# Fitting a minibinder to a plant phosphatase subunit

The surface we are looking at is a largely helical patch near the start of the target chain, with hydrophobic side chains interspersed among charged and polar ones. It belongs to a regulatory subunit of serine/threonine protein phosphatase 2A from flowering plants (Mesangiospermae).

Here is the target, possibly a single domain of the subunit: MFLGELEEVLEMTNMVEFQKNMIPLFRRIGCCLNNSHFQVAERALFLWNNDHIVSLIANNRQILLPLIFPALEWNTHNHWNQAVLNLTLNVKKMFSEMDSDLLLFCERKFEDEEANLRVAAEKRRATWARLESVASFQPVTGNTAVLVKPTTDFIMC

And here is our starting minibinder, 65 residues long: SSFSDFFNFIADEIFIRAFILYIIASQAEKEEEEEGEEDSEKRRRRRRKLRALKSYASLIIILLQ

Here is the predicted structure of the unmutated complex.
């Protein structure tokens, strides 16, 4: 699997070379962490068992944790595979030991983004409910605006 | 969608393999610089090839970011 080759290569990667491409690399690792195929997610999580890789991550944690945190949190709440869940919790614990303030910041940012998405979804539902309410209104004398009318006749606007 | 998930996984693998190629070529280039001076033209030719591989891998990385 390519994640095994990645681990071998990262072991020979110094900080300068790592930093050159770490941002796009860790966006892709994030996708692997919450991959629908549990073997991919599990193998990606095993990267944290490598001390050199952990050192590279820890030294760049301010940039890297925000990139992968949504994937870790999604796994914590939603992953059906117990091994993937346990590995995810261990990785989160490692980040807590590295920098608990940073982990808390990422948790709050994630919660705020979820709340914003719920508000946006509620606004969309309210907009659709208003459109449905207007569509059921058929004034007798003054207002001719109709959103929906049966195809059986021709509504004068 | 199923197709979108498959395409994204292929792109992830291609990106990671390009990163792997970049690092391997960079390490080989450094080893060439640290080895002796014998076969200076042969070493320069290999170094140019390694730089070309790094450029190719970097292009893939940029395109898939």
């Amino acid at each position: 699997m390519f994640l095994g080759e990645l681990e071998e290569v990262l072991e020979m990667t110094n900080m300068v070379e790592f930093q050159k491409n770490m941002i796009p690399l860790f966006r892709r690792i994030g996708c692997c962490l919450n991959n629908s195929h549990f073997q991919v997610a599990e193998r990606a999580l095993f990267l944290w068992n490598n001390d050199h890789i952990v050192s590279l991550i820890a030294n760049n944690r301010q940039i890297l944790l925000p990139l992968i945190f949504p994937a870790l949190e999604w796994n914590t709440h939603n992953h059906w595979n117990q091994a993937v869940l346990n590995l995810t919790l261990n990785v989160k614990k490692m980040f807590s030991e590295m920098d608990s303030d940073l982990l808390l910041f990422c948790e709050r940012k994630f919660e705020d983004e979820e709340a914003n998405l719920r508000v946006a979804a509620e606004k969309r539902r309210a907009t659709w409910a208003r459109l449905e309410s207007v569509a059921s209104f058929q004034p007798v004398t003054g207002n001719t605006a109709v959103l929906v009318k049966p195809t059986t006749d021709f509504i004068m606007c | 969608s199923s197709f979108s998930d498959f395409f994204n996984f292929i792109a992830d693998e291609i990106f990671i393999r390009a990163f792997i190629l970049y690092i391997i070529a960079s390490q080989a280039e450094k080893e060439e610089e640290e080895e002796g001076e014998e076969d200076s033209e042969k070493r320069r030719r290999r170094r140019r090839k390694l730089r070309a591989l790094k450029s190719y891998a970097s292009l893939i990385i940029i395109l898939l970011q």

Every structure and outcome we discuss is a computational prediction, untested by experiment.

The binder lays its first helix across the patch, meeting target residues such as Leu6, Val9, Leu25 and Arg28, while the end of its second helix reaches target Asn21 and Arg28. We compare each mutant with the best design so far, which we call the reference. Swaps always refer to the binder.

## Along the first helix

We begin with F19S/I23H, which underperforms the starting design in silico. Binder Phe19 lies against target Leu6, Leu10, Asn21 and Leu25, and binder Ile23 against target Val9. With both made polar, the binder cannot be placed reliably. Lost hydrophobic packing is a likely cause, though we cannot separate the swaps. The starting design remains the reference.

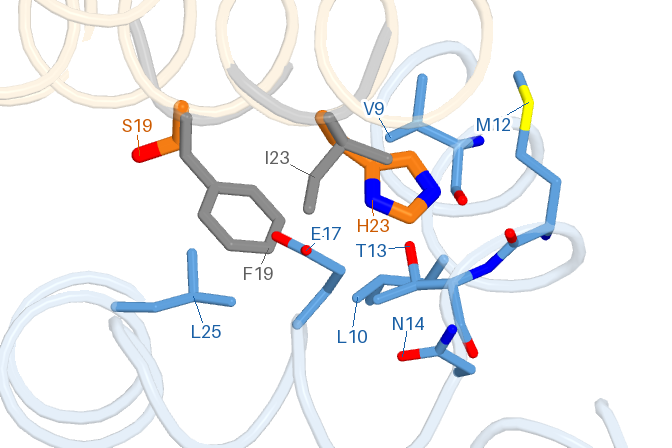
F19S/I23H is laid onto the earlier pose near target Val9, Leu10 and Leu25, with old side chains gray, new ones orange and target residues blue. Only one of the repeated predictions is pictured each time, with dashes for its possible hydrogen bonds; some don't hold up in repeat predictions, and the text doesn't count them.

Next comes I16F/Q27N, and it is predicted to improve binding. Binder Ile16 touches target Phe2, Leu6 and Arg28; phenylalanine keeps these and extends to Leu25, Ile29 and Cys32, suggesting that the ring fills a hydrophobic hollow. Binder Gln27 only grazes target Met12, whereas asparagine hydrogen-bonds to its backbone. Elsewhere, binder Tyr22 gains a hydrogen bond to target Glu17. Either swap may contribute, and we carry both forward.

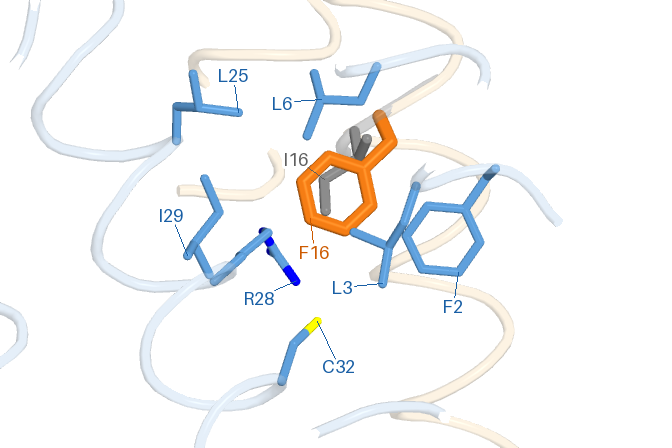
I16F is shown among target Phe2, Leu6, Leu25, Arg28, Ile29 and Cys32.

I23L/S26A outperforms that new reference in silico. At binder position 23, leucine keeps target Val9 and trades Thr13 for Leu10, a more hydrophobic partner. At position 26, serine's hydrogen bond to target Glu17 gives way to simple packing by alanine, and binder Lys54 forms a salt bridge with that glutamate. The helix may sit better overall, even though binder Phe19 loses target Leu6 and Leu10. Both swaps stay.

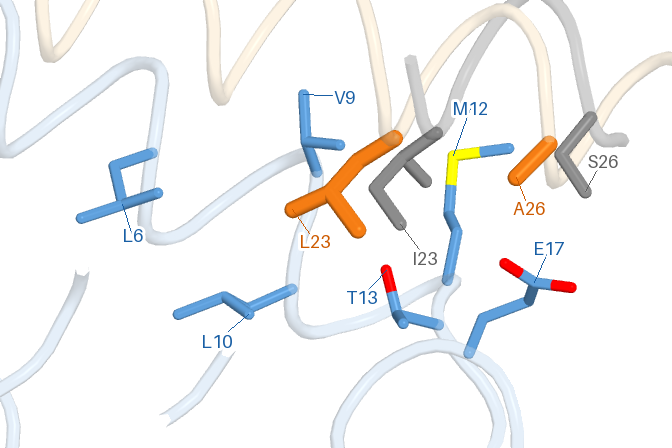
I23L/S26A appears beside target Val9, Leu10, Thr13 and Glu17.

With A11E/D12T, binding is predicted to improve. Binder Ala11 hardly reaches target Arg28, which pairs with binder Asp12. In the mutant, Glu11 takes over the salt bridge and Thr12 hydrogen-bonds to the same arginine, whose guanidinium group can serve several partners. Contacts also shift farther along the helix, so the credit belongs to the pair, which joins the reference.

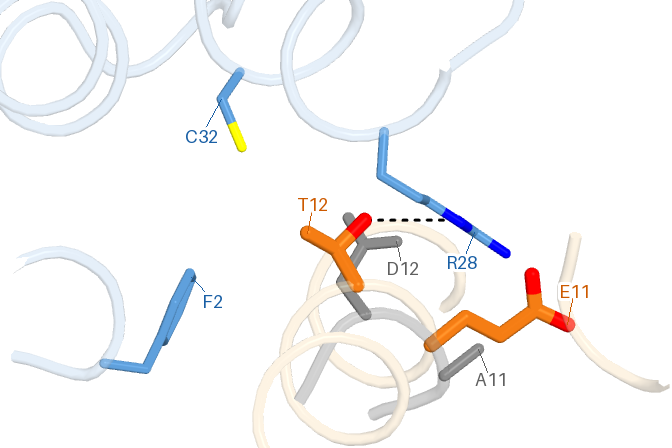
A11E/D12T is shown with target Phe2, Arg28 and Cys32.

Now a single swap, F19M, which outperforms the reference in silico. Methionine meets target Asn21 and Leu25 just as phenylalanine does, and binder Tyr22 loses a hydrogen bond to that asparagine, so the contacts do not explain the gain. Perhaps a flexible hydrophobic chain fits more easily than a rigid ring. We keep Met19.

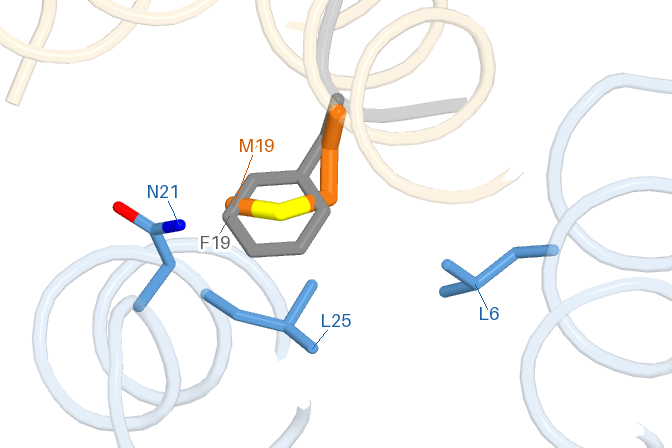
F19M sits near target Leu6, Asn21 and Leu25.

## Around the rim

I10R/L59R leaves predicted binding about where it is. These positions, one on each binder helix, make no lasting contact with the target as either hydrophobic residues or arginines. The reference is unchanged.

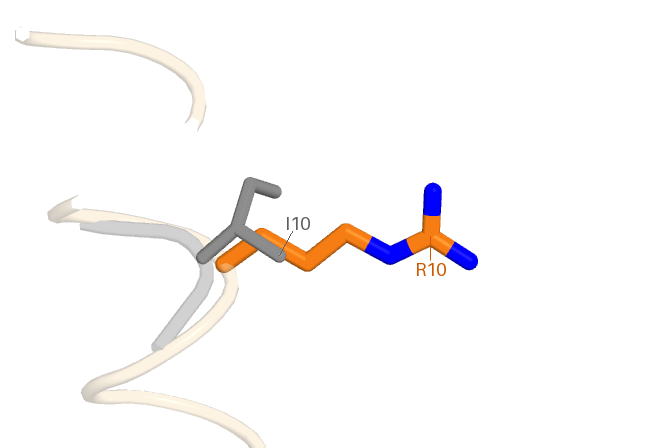
I10R is shown with no target residue close enough to draw.

K30R performs much like the reference in silico. Binder Lys30 only brushes target Asn14, in a loop, while arginine rests against it and hydrogen-bonds to the backbone of target Met12. Extra contacts at an edge need not bring an advantage, and we retain lysine.

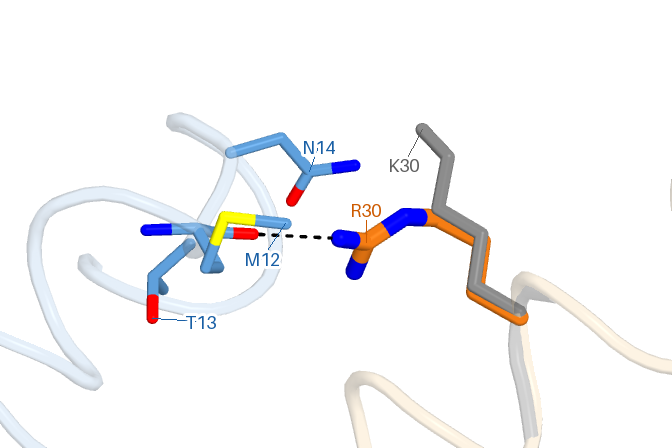
K30R appears next to target Met12, Thr13 and Asn14.

## Across the central face

F15K/L64W is predicted to impair binding severely. In the reference, binder Phe15 covers target Pro24, Leu25 and Arg28, and the backbone of binder Leu64 hydrogen-bonds to that arginine. The mutant has no dependable pose. Lysine would replace an aromatic surface with a positive charge beside Arg28, but the bulky tryptophan could also interfere. We keep neither.

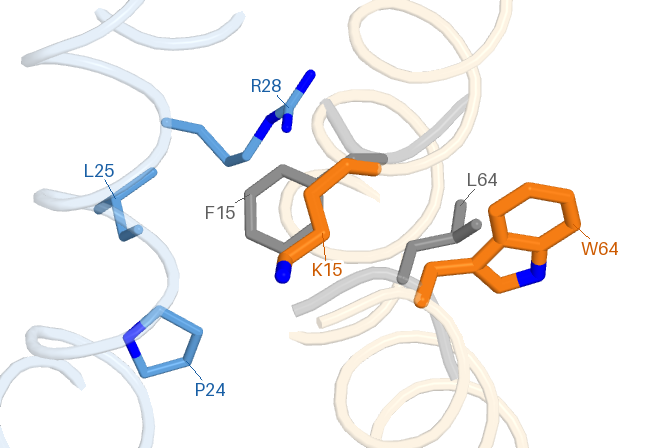
F15K/L64W is shown with target Pro24, Leu25 and Arg28.

For R17K/L23Y, the computed result is essentially a tie. Binder Arg17 has no steady partner, while lysine touches target Phe2. Tyrosine at position 23 preserves leucine's contacts with target Val9 and Leu10, adds Thr13, Glu17 and Phe18, and hydrogen-bonds to the Phe18 backbone. Binder Tyr22, however, loses its bond to target Glu17, which may offset the gains. There seems to be room for a ring at 23, but the reference stands.

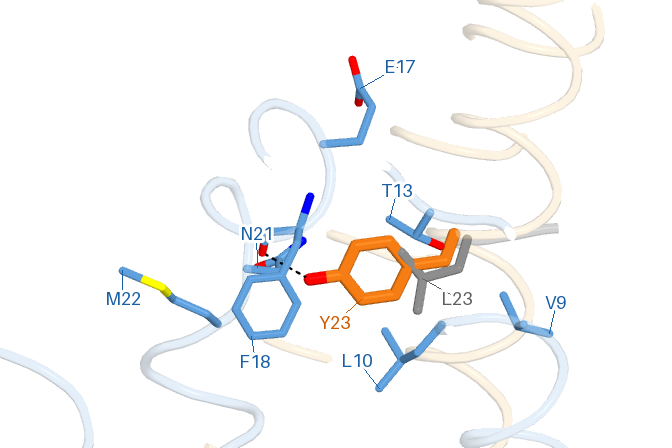
L23Y is surrounded by target Val9, Leu10, Thr13, Glu17 and Phe18.

F16I/L23I, which restores two starting residues, underperforms by a wide margin in silico. Binder Phe16 reaches target Leu3, Leu6, Leu25, Arg28, Ile29 and Cys32, whereas isoleucine manages only Phe2 and Leu6. At position 23, isoleucine holds target Val9 but loses Leu10. Binder Tyr22 and Ala26 also let go of target Glu17. These beta-branched side chains apparently lack the reach or shape for their sites, and we set them aside.

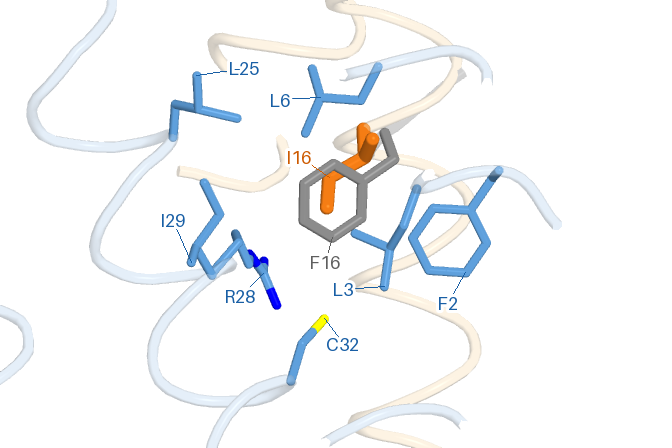
F16I is shown among target Phe2, Leu3, Leu6, Leu25, Ile29 and Cys32.

Take F15E/Y22H: it is predicted to impair binding sharply. It replaces binder Phe15, which lies over target Pro24, Leu25 and Arg28, and binder Tyr22, the hydrogen-bond partner of target Glu17. No trustworthy pose emerges. Glutamate might seem a match for Arg28, but it is probably a poor cover for the proline and leucine. We stay with the reference.

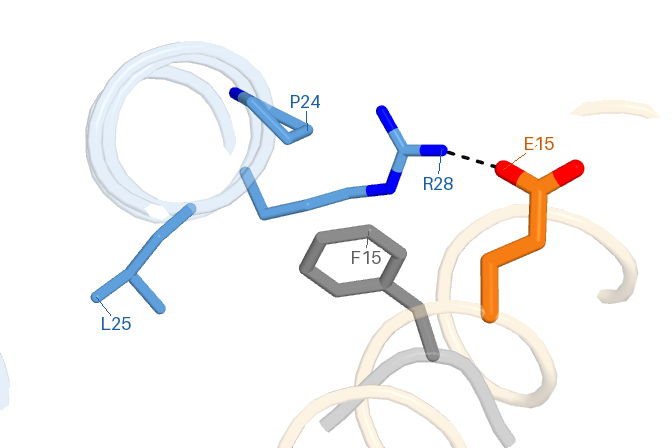
F15E faces target Pro24, Leu25 and Arg28.

Y22H/N27Q underperforms in silico. Histidine at binder position 22 hydrogen-bonds to target Asn21, where the longer tyrosine reaches Glu17. Binder Asn27 rests against target Met12, which glutamine scarcely touches, and binder Leu23 loses target Leu10. We drop both swaps. Since His22 appears here with a smaller penalty, F15E probably contributes to the previous mutant's larger one.

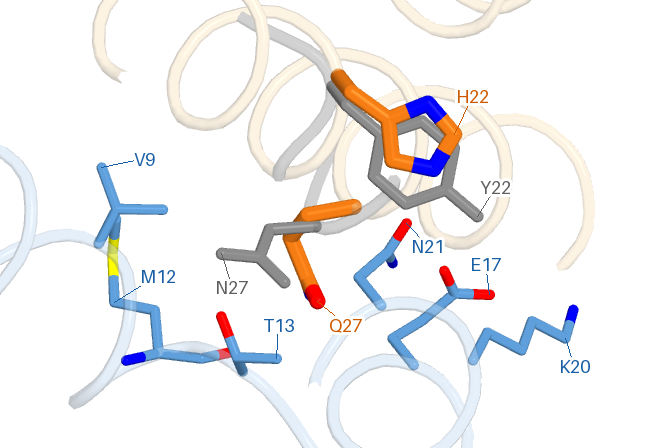
Y22H/N27Q appears with target Met12, Glu17 and Asn21.

M19N, on its own, is predicted to impair binding greatly. Methionine contacts target Asn21 and Leu25, while asparagine retains only Leu25. Binder Glu13 also loses target Phe2, and binder Phe16 loses target Leu3. A short polar amide presumably cannot stand in for a longer hydrophobic chain, a reading that also fits the earlier mutant carrying Ser19. Methionine stays.

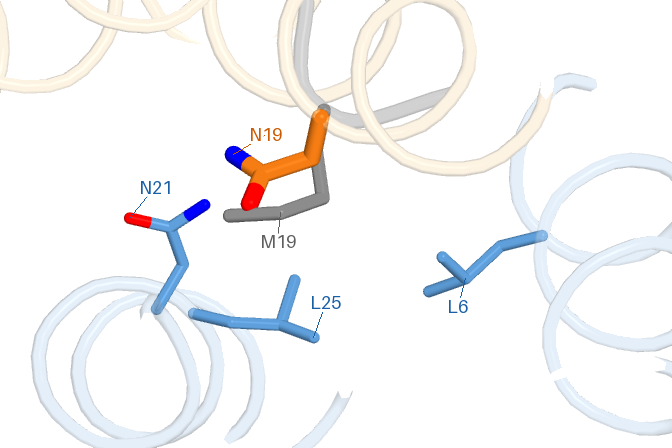
M19N is shown beside target Leu6, Asn21 and Leu25.

## The binder's amino-terminal end

D5E makes no appreciable difference in silico. Neither aspartate nor the longer glutamate engages the target steadily from this early part of the first helix, and the charge is the same. We leave binder Asp5 in place.

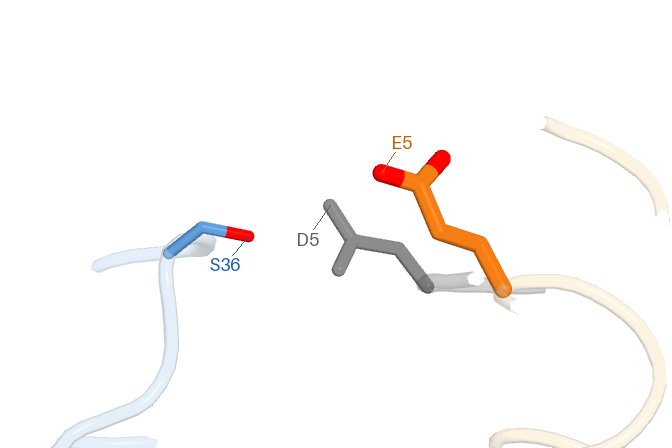
D5E is shown with target Ser36.

## The surface around target Val9, Glu17 and Arg28

L23D/N27S underperforms heavily in silico. Binder Leu23 nestles against target Val9 and Leu10, and binder Asn27 against Met12; after the swaps, the binder has no convincing placement. Burying a carboxylate against hydrocarbon side chains is likely to be costly, although serine may share the blame. Neither swap is kept.

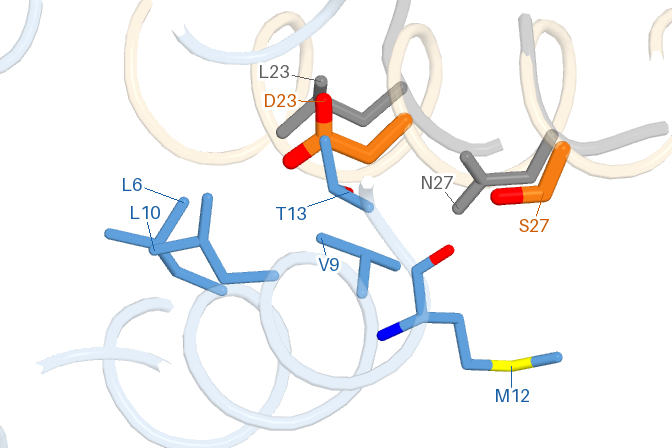
L23D/N27S is laid onto the earlier pose near target Val9, Leu10 and Met12.

What about A26R? It is predicted to impair binding. Arginine keeps alanine's packing against target Glu17 and even adds a salt bridge, but it brings its positive charge close to target Lys20. Meanwhile, binder Tyr22 loses its bond to Glu17, and binder Leu23 loses target Leu10. Repulsion and crowding plausibly outweigh the new ion pair, so alanine remains.

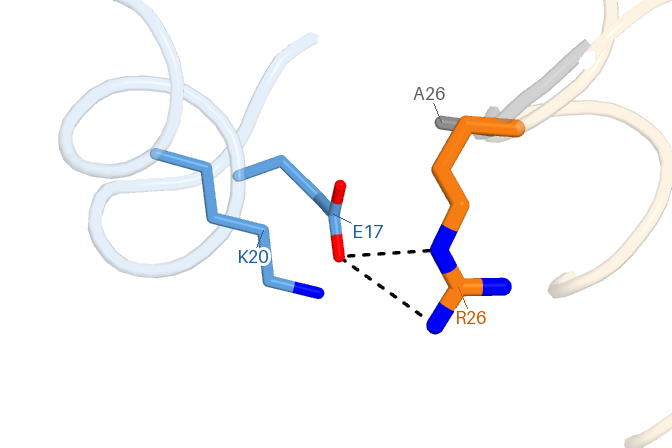
A26R appears alongside target Glu17 and Lys20.

E11D/F15L underperforms the reference substantially in silico. By now binder Glu11 only skims target Arg28, and aspartate makes no stable contact. Leucine at position 15 keeps Arg28 but gives up phenylalanine's hold on target Pro24 and Leu25, and binder positions 16, 19 and 23 each lose some packing. The missing ring is the likelier cause, though it is not tested alone. We pass over this pair.

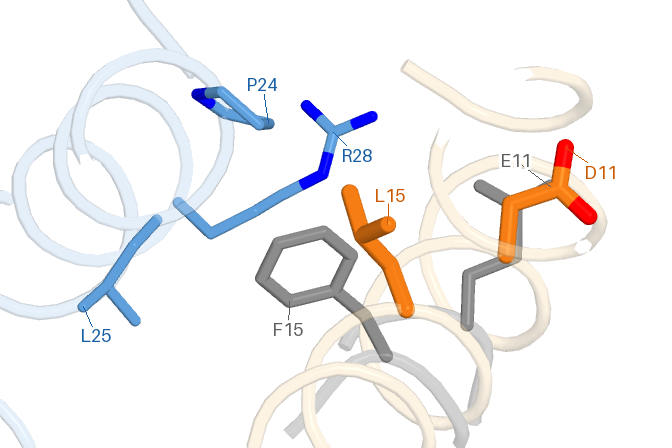
E11D/F15L is shown with target Pro24, Leu25 and Arg28.

With L23A/A26L, binding is predicted to be strongly impaired. The reference sets binder Leu23 against target Val9 and Leu10, and binder Ala26 against target Glu17, but the mutant yields no reliable pose. Alanine at 23 may leave a gap, while leucine at 26 may crowd a charged spot. The reference holds.

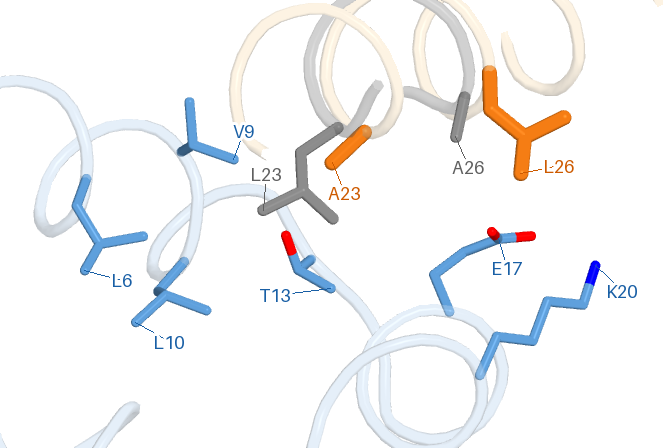
L23A/A26L is laid onto the earlier pose near target Val9, Leu10, Glu17 and Lys20.

## The interface as a whole

The best design overall carries A11E/D12T/I16F/F19M/I23L/S26A/Q27N. It far outperforms the starting design in silico, and its interface is predicted with confidence.

Its sequence is: SSFSDFFNFIETEIFFRAMILYLIAANAEKEEEEEGEEDSEKRRRRRRKLRALKSYASLIIILLQ

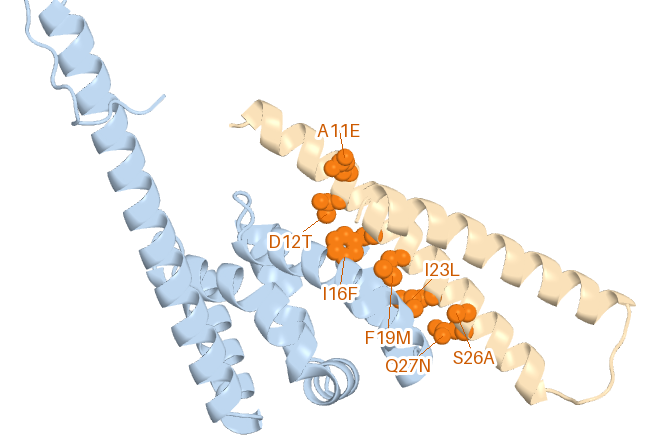
The final complex shows the target in pale blue and the binder in pale orange, with side chains that differ from the start as orange spheres.

So what does this target want? The predictions favor a hydrophobic stripe along the binder's first helix, carried by positions 15, 16, 19 and 23 and accompanied by Ile20 and Ile24, which we never vary. They favor phenylalanine at 15, over target Pro24 and Leu25, and again at 16, reaching toward target Ile29 and Cys32. Position 19 does best with methionine, and 23 with leucine against target Val9 and Leu10, though tyrosine appears tolerated. Of these preferences, only the one at 19 rests on single swaps.

Around the stripe, the predictions favor binder Glu11 and Thr12 near target Arg28, binder Tyr22 and a small Ala26 at target Glu17, and binder Asn27 beside target Met12. They argue against charged, short polar or undersized side chains within the stripe, and against bulk at position 26, even when it offers a salt bridge.